# Antibody Fv variants against a Cupin 2 conserved barrel domain protein

The target was a Cupin 2 conserved barrel domain protein: MFYKGEDEGYRQPLAGISQKTLVYGKESLLTEFRLSRGSHLPQHSHPQEQTGYMVSGRMLLSIGSEEFEAERGDSWCIPGGVEHGALILEDSVAVEIFSPIRTDYIP

Starting Fv, numbered sequentially along each chain: VH: EVQLVQSGAEVKKPGSSVKVSCKASGYTFTGHGMHWVRQAPGQGLEWIGEILIGFNYVKYNQKFKDRATLTVDKSTSTAYMELSSLRSEDTAVYYCARDEGDIGEYYIAVWGQGTLVTVSS VL: DIQMTQSPSSVSASVGDRVTITCKASQSINEFLAWYQQKPGKSPKLLIYKASTLYSGVPSRFSDSGSGTDFTLTISSLQPEDFATYFCQQLGEPPYTFGGGTKVEIK

Backbone model:
Amino acid sequence: MFYKGEDEGYRQPLAGISQKTLVYGKESLLTEFRLSRGSHLPQHSHPQEQTGYMVSGRMLLSIGSEEFEAERGDSWCIPGGVEHGALILEDSVAVEIFSPIRTDYIP
Amino acid sequence: EVQLVQSGAEVKKPGSSVKVSCKASGYTFTGHGMHWVRQAPGQGLEWIGEILIGFNYVKYNQKFKDRATLTVDKSTSTAYMELSSLRSEDTAVYYCARDEGDIGEYYIAVWGQGTLVTVSS
Amino acid sequence: DIQMTQSPSSVSASVGDRVTITCKASQSINEFLAWYQQKPGKSPKLLIYKASTLYSGVPSRFSDSGSGTDFTLTISSLQPEDFATYFCQQLGEPPYTFGGGTKVEIK
């Protein structure tokens, strides 16, 4: 399936964090996050593996016991079950893929 | 079991400072933010600020930014709130509280027992 | 700063009564509202977060309706242990302000 980019259909699961599932299949789900400066996500985990790419902006990303500064062009993989969190340093856009699908992200 | 245990009550004179401690146990200390909230006697709750411990980043209520300092000691899993230039209106119970959550599930459910700070001349 | 106006400041009620408490935000906080119960000499206890989600272990007689600026906590059938003070808190943007509180007293 092919979907055009649109500014509608975003939800705000956390203050300062907007999220839209762009597309999904049987094995993977692609989502986009629009992230406001100053927002943060406490450390948490989920069974799905999560890979991401920084489209624009800047954030601190914690993965397990390590911390990384992510900027435009950077990518990451968070294995299933690994604690992770984020602090948004500048207004940012990131895309992330979850496998297996996060069913709570299916619109 | 997640617990937050605060230091004991304090009596202070106007113009002095107080430093309240909050010892955390039962979870990964650096993985969560720590909020500080106060409650004057018979009154409502007032948010002072939050320290994002793993990121060493502090958000202050602008009302307190010149007098409050939020810090941690990671080796003892202890958070601190220091309030300087105390006045009688700073008499309150001071609470620490831990945030928790996932995308869509952010909340503040674990609170310390509170520390009474009395400021009197 | 976002002001939270909570009403009433107190209510006298009997066991079995339906009690409603309102919070109004000075600007939209979407659904980023929490409700707390506080008994004398105790720290606040979380009842509801994200406007409508019941915290683990909280009885189903507690519920919330609303979004944006107007929120209502309902206790459908007041129990003896529900005599306490109730606060709302907005978590949309710092400073994370509280309502002034509502004391629920035995009639």
């Amino acid at each position: 399936m092919f979907y055009k980019g649109e500014d509608e259909g975003y939800r705000q699961p956390l203050a300062g964090i907007s999220q839209k599932t762009l597309v999904y299949g049987k094995e993977s789900l692609l989502t986009e996050f629009r992230l406001s400066r100053g927002s943060h996500l406490p450390q948490h985990s989920h069974p799905q593996e999560q890979t991401g790419y920084m489209v624009s902006g800047r954030m601190l990303l914690s993965i397990g016991s390590e911390e990384f500064e992510a900027e435009r062009g950077d990518s990451w993989c968070i294995p299933g079950g690994v604690e992770h969190g984020a602090l948004i340093l500048e207004d940012s856009v990131a895309v992330e893929i979850f496998s297996p699908i996060r069913t709570d992200y299916i619109p | 079991e997640v617990q937050l245990v605060q230091s004991g009550a304090e009596v202070k004179k106007p113009g002095s400072s107080v430093k309240v401690s909050c010892k955390a146990s039962g979870y990964t200390f650096t993985g969560h933010g720590m909020h500080w909230v106060r409650q004057a006697p018979g009154q409502g709750l007032e948010w002072i600020g939050e320290i994002l411990i793993g990121f060493n980043y502090v958000k202050y209520n602008q009302k307190f930014k010149d007098r409050a300092t939020l810090t941690v000691d990671k080796s003892t899993s202890t958070a601190y709130m220091e309030l300087s230039s105390l006045r009688s209106e700073d008499t309150a119970v001071y609470y620490c509280a831990r945030d928790e959550g996932d995308i869509g599930e952010y909340y503040i459910a674990v609170w310390g027992q509170g520390t009474l700070v009395t400021v009197s001349s | 700063d976002i002001q939270m106006t909570q009403s009433p400041s107190s209510v006298s009620a009997s066991v079995g009564d339906r009690v409603t408490i309102t919070c109004k935000a000075s600007q939209s906080i979407n659904e980023f509202l929490a409700w707390y119960q506080q008994k004398p000499g105790k720290s606040p206890k979380l009842l509801i977060y994200k406007a409508s989600t019941l915290y683990s272990g909280v009885p189903s007689r507690f519920s919330d309706s609303g979004s944006g600026t107007d929120f209502t906590l309902t206790i459908s059938s007041l129990q003896p242990e529900d005599f306490a003070t109730y606060f709302c808190q907005q978590l949309g943007e710092p400073p994370y302000t509280f309502g002034g509180g509502t004391k629920v007293e035995i009639k």

Every structure and binding outcome described here came from computational prediction, and none was measured.

## VH F55->L

With F55->L in CDR-H2, the variant was expected to be a much weaker binder than the starting design, which remained the incumbent. VH F55 had rested against target L60, S62, E67, A86 and L87, and the leucine variant could not be placed reliably. This strand surface probably needed the breadth of an aromatic ring.

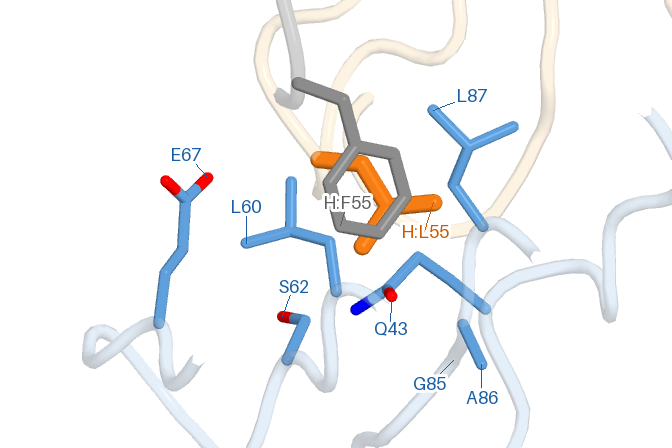
VH F55->L near target L60, S62, E67 and L87, with the old side chain gray, the new one orange and target residues blue. Each close-up shows one of several predicted models, with close polar atoms joined by dashes; a bond that most other predictions lack is treated as absent in the text.

## VH G31->K and VL F32->W

Pairing VH G31->K with VL F32->W gave what was expected to be a far weaker binder. In the incumbent, VH G31 formed a backbone hydrogen bond with target Q43, and VL F32 lay along target loop residues Q12 to A15. No dependable complex emerged, and added bulk at either site could have been responsible.

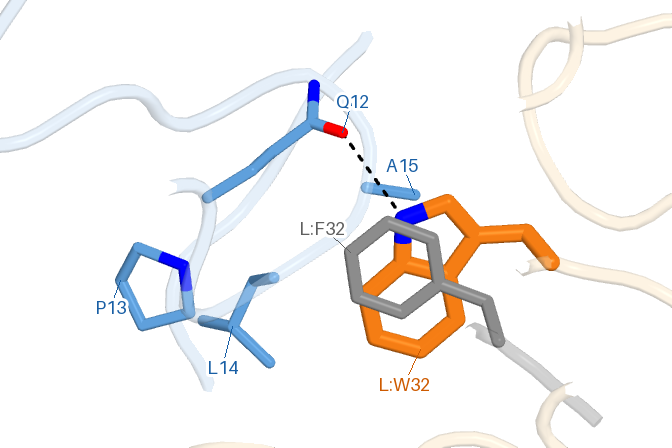
VL F32->W beside target Q12, P13, L14 and A15.

## VH Y106->G and VL K50->Q

The variant carrying VH Y106->G and VL K50->Q was expected to be a much weaker binder. Glycine removed the ring that had covered target L14 and P42, while glutamine replaced a lysine hydrogen-bonded to the backbone of target P13. The new binding mode was uncertain, and the two effects could not be separated.

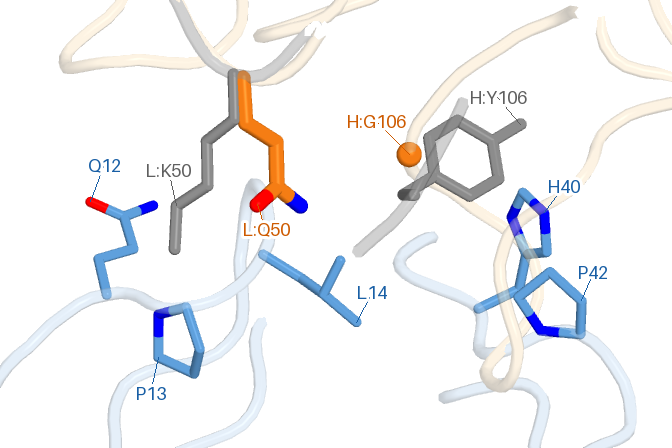
VH Y106->G and VL K50->Q, overlaid on the incumbent's pose, near target P13, L14 and P42.

## VH F55->V

A far weaker binder was expected from VH F55->V. The model gave no trustworthy arrangement to replace the phenylalanine's packing around target L60 and L87. Valine, like leucine, is hydrophobic but smaller than phenylalanine, suggesting that hydrophobicity alone was insufficient here.

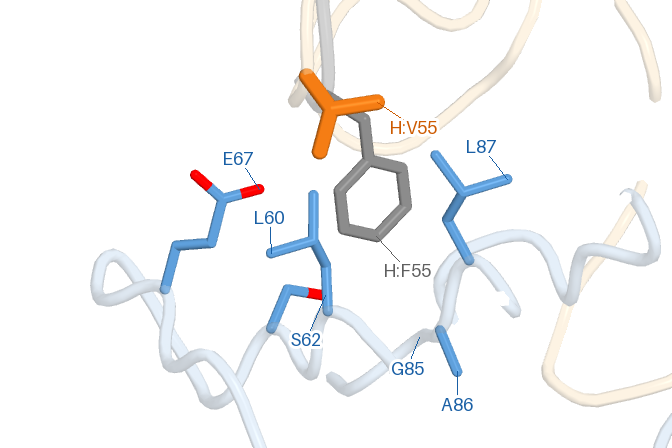
VH F55->V, overlaid on the incumbent's pose, near target L60, S62, E67 and L87.

## VH Y57->V

After Y57->V in CDR-H2, the variant was expected to be a comparable binder, and the incumbent was retained. Valine preserved the tyrosine's contact with target L87, so the ring appeared dispensable. Target H40 gained packing from VH F55 but lost hydrogen bonds from VH E50, K59 and D99, changes that may have offset each other.

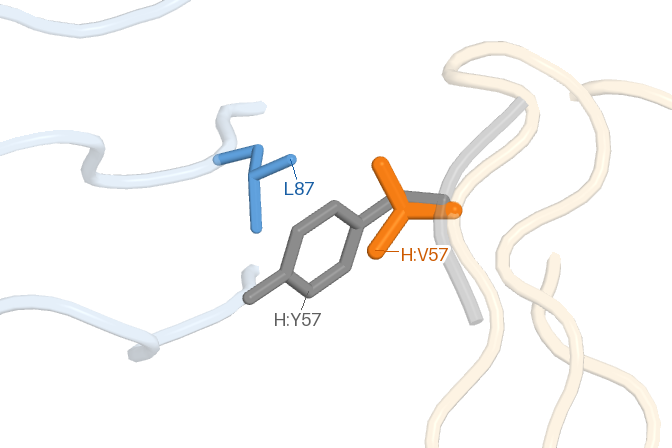
VH Y57->V beside target L87.

## VH K59->T and VH D102->L

Together, VH K59->T and D102->L were expected to yield a much weaker binder. VH K59 had hydrogen-bonded to target H40 and the G38 backbone. VH D102 had packed against and hydrogen-bonded to target H44, and formed a salt bridge with target R102. The variant's placement was unresolved, plausibly because threonine lacked reach, leucine lacked charge, or both.

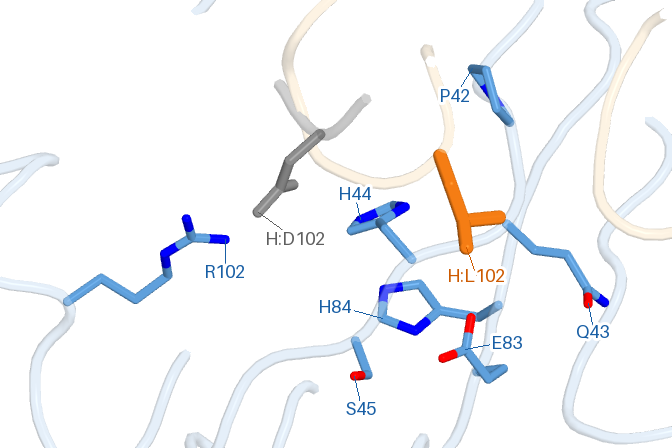
VH D102->L, overlaid on the incumbent's pose, near target H44 and R102.

## VH D102->I

On its own, D102->I in CDR-H3 was expected to make the Fv a far weaker binder. Isoleucine could reproduce neither the hydrogen bond to target H44 nor the salt bridge to target R102, and no reliable complex was obtained. The site appeared to favor an acidic group.

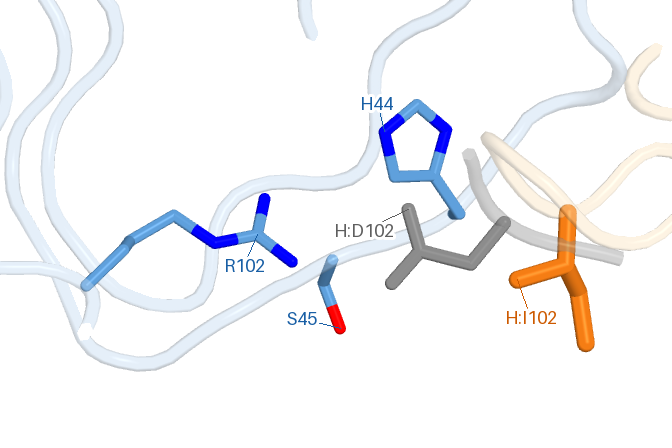
VH D102->I, overlaid on the incumbent's pose, near target H44, S45 and R102.

## VH G31->L and VL F32->P

The combination of VH G31->L and VL F32->P was expected to be a much weaker binder. Proline removed the aromatic surface facing target Q12 to A15, and leucine may have disturbed the backbone bond to target Q43. With the binding geometry in doubt, neither mutation could be singled out.

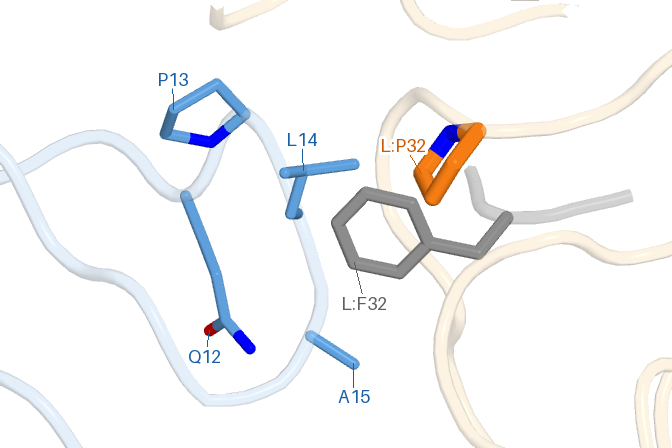
VL F32->P beside target Q12, P13, L14 and A15.

## VH I103->M

The VH I103->M variant was expected to be a stronger binder and became the incumbent. Methionine kept the isoleucine's contacts with target P13, F33 and L41 and also reached L14. Its longer, flexible side chain probably fitted this hydrophobic patch better. The gain came despite lost hydrogen bonds from VH G31 to target Q43 and from VH E50 and D99 to target H40.

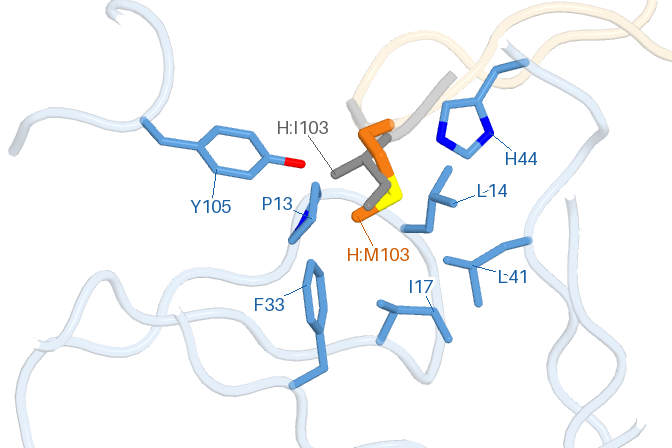
VH I103->M among target P13, L14, F33 and L41.

## VH Y57->E and VL K50->I

Adding VH Y57->E and VL K50->I to the new incumbent was expected to produce a far weaker binder. Glutamate introduced a charge where tyrosine had met hydrophobic target L87, and isoleucine could not supply the lysine's hydrogen bond to target P13. Either might explain why the model found no convincing fit.

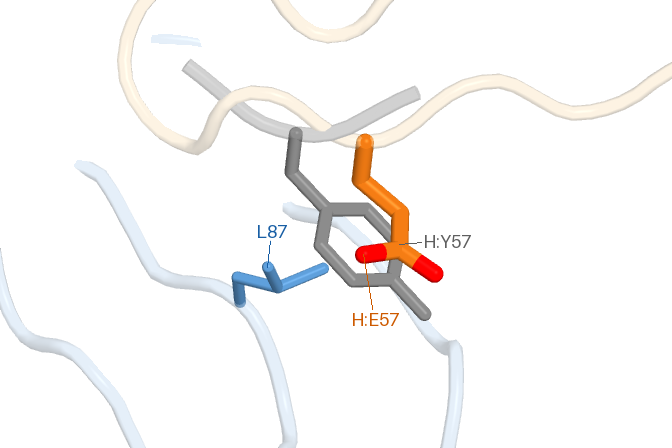
VH Y57->E beside target L87.

## VH D102->N

For VH D102->N, the expectation was a much weaker binder. In this incumbent the aspartate only packed against target H44, so its contacts did not explain why the similarly sized asparagine left the complex poorly defined. Loss of negative charge near target R102 was one possible cause.

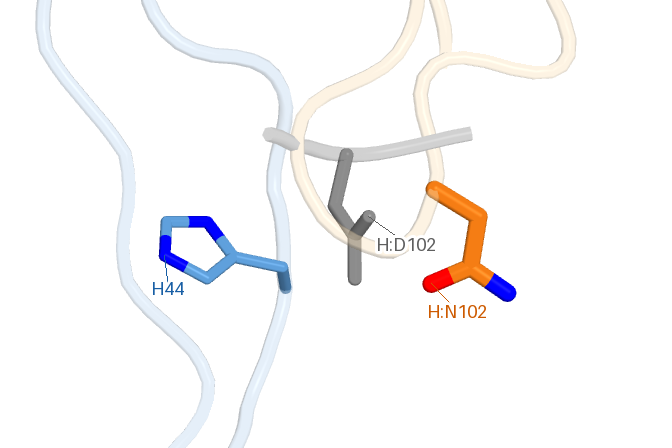
VH D102->N beside target H44.

## VH L52->H

With L52->H in CDR-H2, the Fv was expected to be a far weaker binder. Leucine had leaned against target H40, whereas the histidine variant had no well-supported orientation. A rigid, polar ring may have suited this contact less well than an aliphatic side chain.

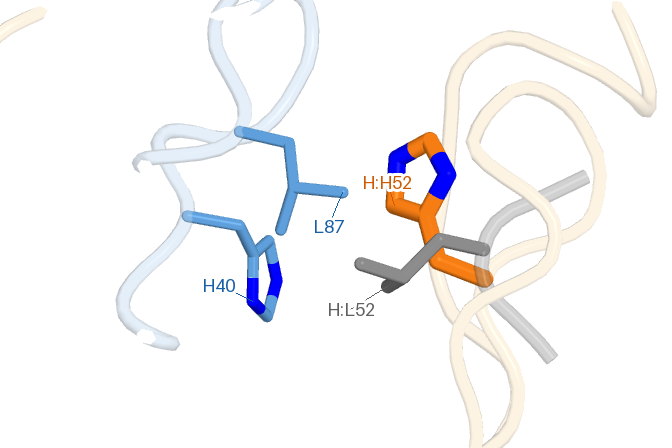
VH L52->H near target H40 and L87.

## VH D102->I alongside VH M103

Tested in the incumbent carrying VH M103, D102->I was again expected to give a much weaker binder. The aspartate had contacted target H44, and the variant could not be positioned with confidence. As with asparagine, the missing charge offered a plausible explanation.

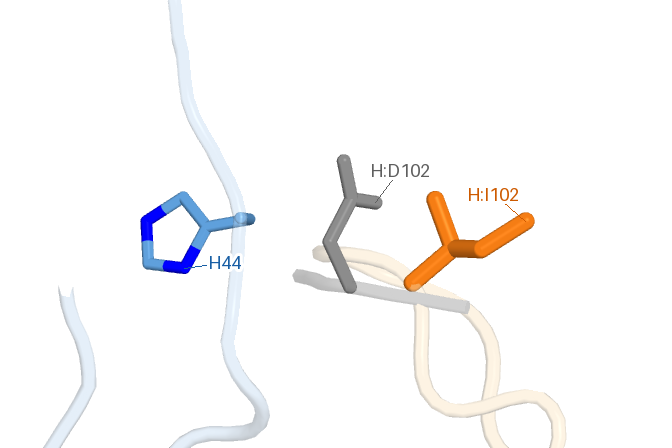
VH D102->I beside target H44.

## VH D102->R and VH Y106->F

Combining VH D102->R with Y106->F was expected to result in a far weaker binder. Arginine reversed the charge next to target H44, and phenylalanine removed the hydroxyl from the ring contacting target P42. Repulsion from target R102 was conceivable, but the modelled complex was unreliable and neither mutation was tested alone.

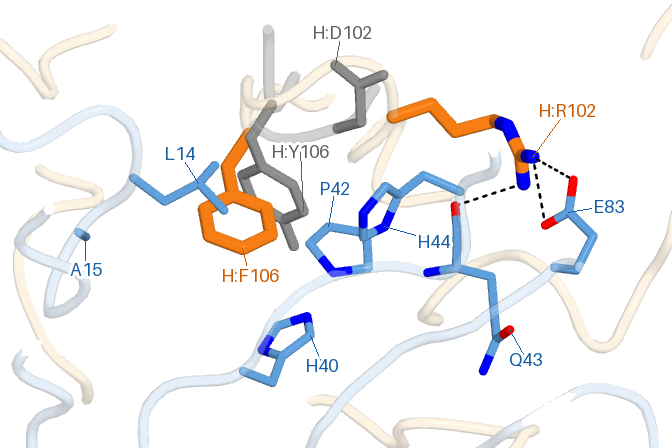
VH D102->R and Y106->F near target H40, P42 and H44.

## VH G104->E

The variant with G104->E in CDR-H3 was expected to be a much stronger binder and replaced the incumbent, retaining VH M103. The glycine's backbone hydrogen bond with target P13 gave way to a salt bridge between glutamate and target R11. This charge pairing apparently outweighed both that bond and the lost packing of VH M103 against target P13 and L14.

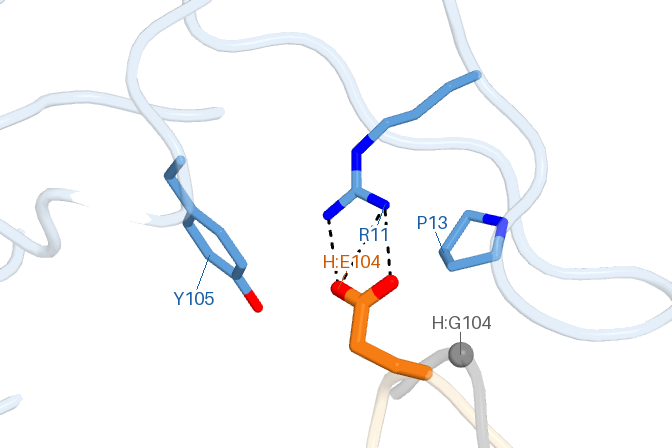
VH G104->E near target R11, P13 and Y105.

## VH D102->N and VH M103->D

Introduced together, VH D102->N and M103->D were expected to make a stronger binder, and both were kept. VH residue 102 only grazed the target before and after. At VH position 103, aspartate gave up the methionine's contacts with target F33 and L41, stayed against H44 and formed a salt bridge with R102.

The negative charge had in effect moved one residue along the loop, which may explain why asparagine was now tolerated. However, VH E104 had also been added since the earlier D102->N variant, and neither new mutation could be credited separately.

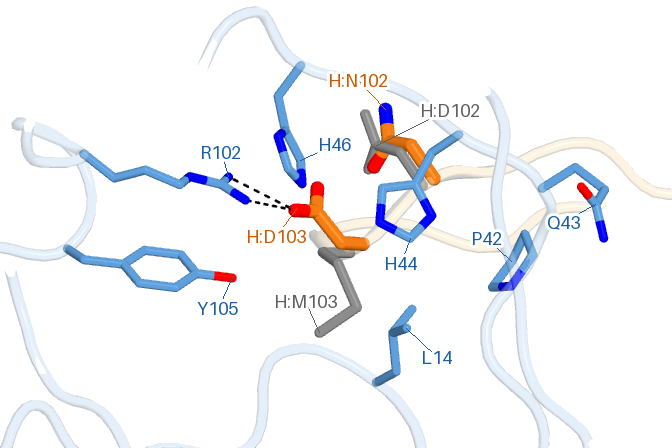
VH D102->N and M103->D near target P42, H44 and R102.

## The resulting design

The best design carried VH D102->N, I103->D and G104->E: VH: EVQLVQSGAEVKKPGSSVKVSCKASGYTFTGHGMHWVRQAPGQGLEWIGEILIGFNYVKYNQKFKDRATLTVDKSTSTAYMELSSLRSEDTAVYYCARDEGNDEEYYIAVWGQGTLVTVSS VL: DIQMTQSPSSVSASVGDRVTITCKASQSINEFLAWYQQKPGKSPKLLIYKASTLYSGVPSRFSDSGSGTDFTLTISSLQPEDFATYFCQQLGEPPYTFGGGTKVEIK

It was expected to be a much stronger binder than the starting Fv, and its interface was predicted with confidence.

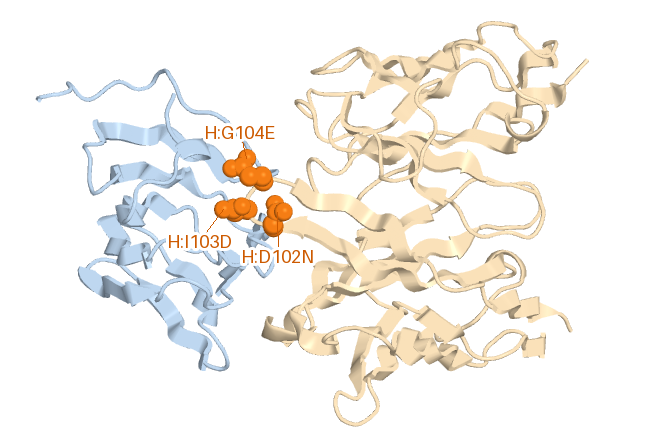
The final complex, with the target pale blue, the binder pale orange and side chains that differ from the start as orange spheres.

## What the predictions favored

The predictions favored acidic CDR-H3 side chains facing the target's loop arginines: VH E104 with target R11, despite the nearby like charge of target D104, and VH D103 with target R102. Methionine also suited VH position 103 while D102 was present, but every variant lacking an acid at both 102 and 103 was expected to be a far weaker binder.

In CDR-H2, they favored aromatic VH F55 on the target's strands, aliphatic VH L52 against target H40, and a side chain with hydrophobic surface, tyrosine or valine, at VH position 57 against target L87. The final interface also used aromatic VH Y106 against target H40, aromatic VL F32 along target Q12 to A15, and VH K59 and VL K50 as hydrogen-bond donors to the target backbone. Those positions, like VH G31, were changed only in pairs, so their individual requirements remained less certain.

The clearest changes to avoid were a smaller aliphatic residue at VH 55, histidine at VH 52, and removal of the negative charge near target H44 and R102 without a neighboring replacement.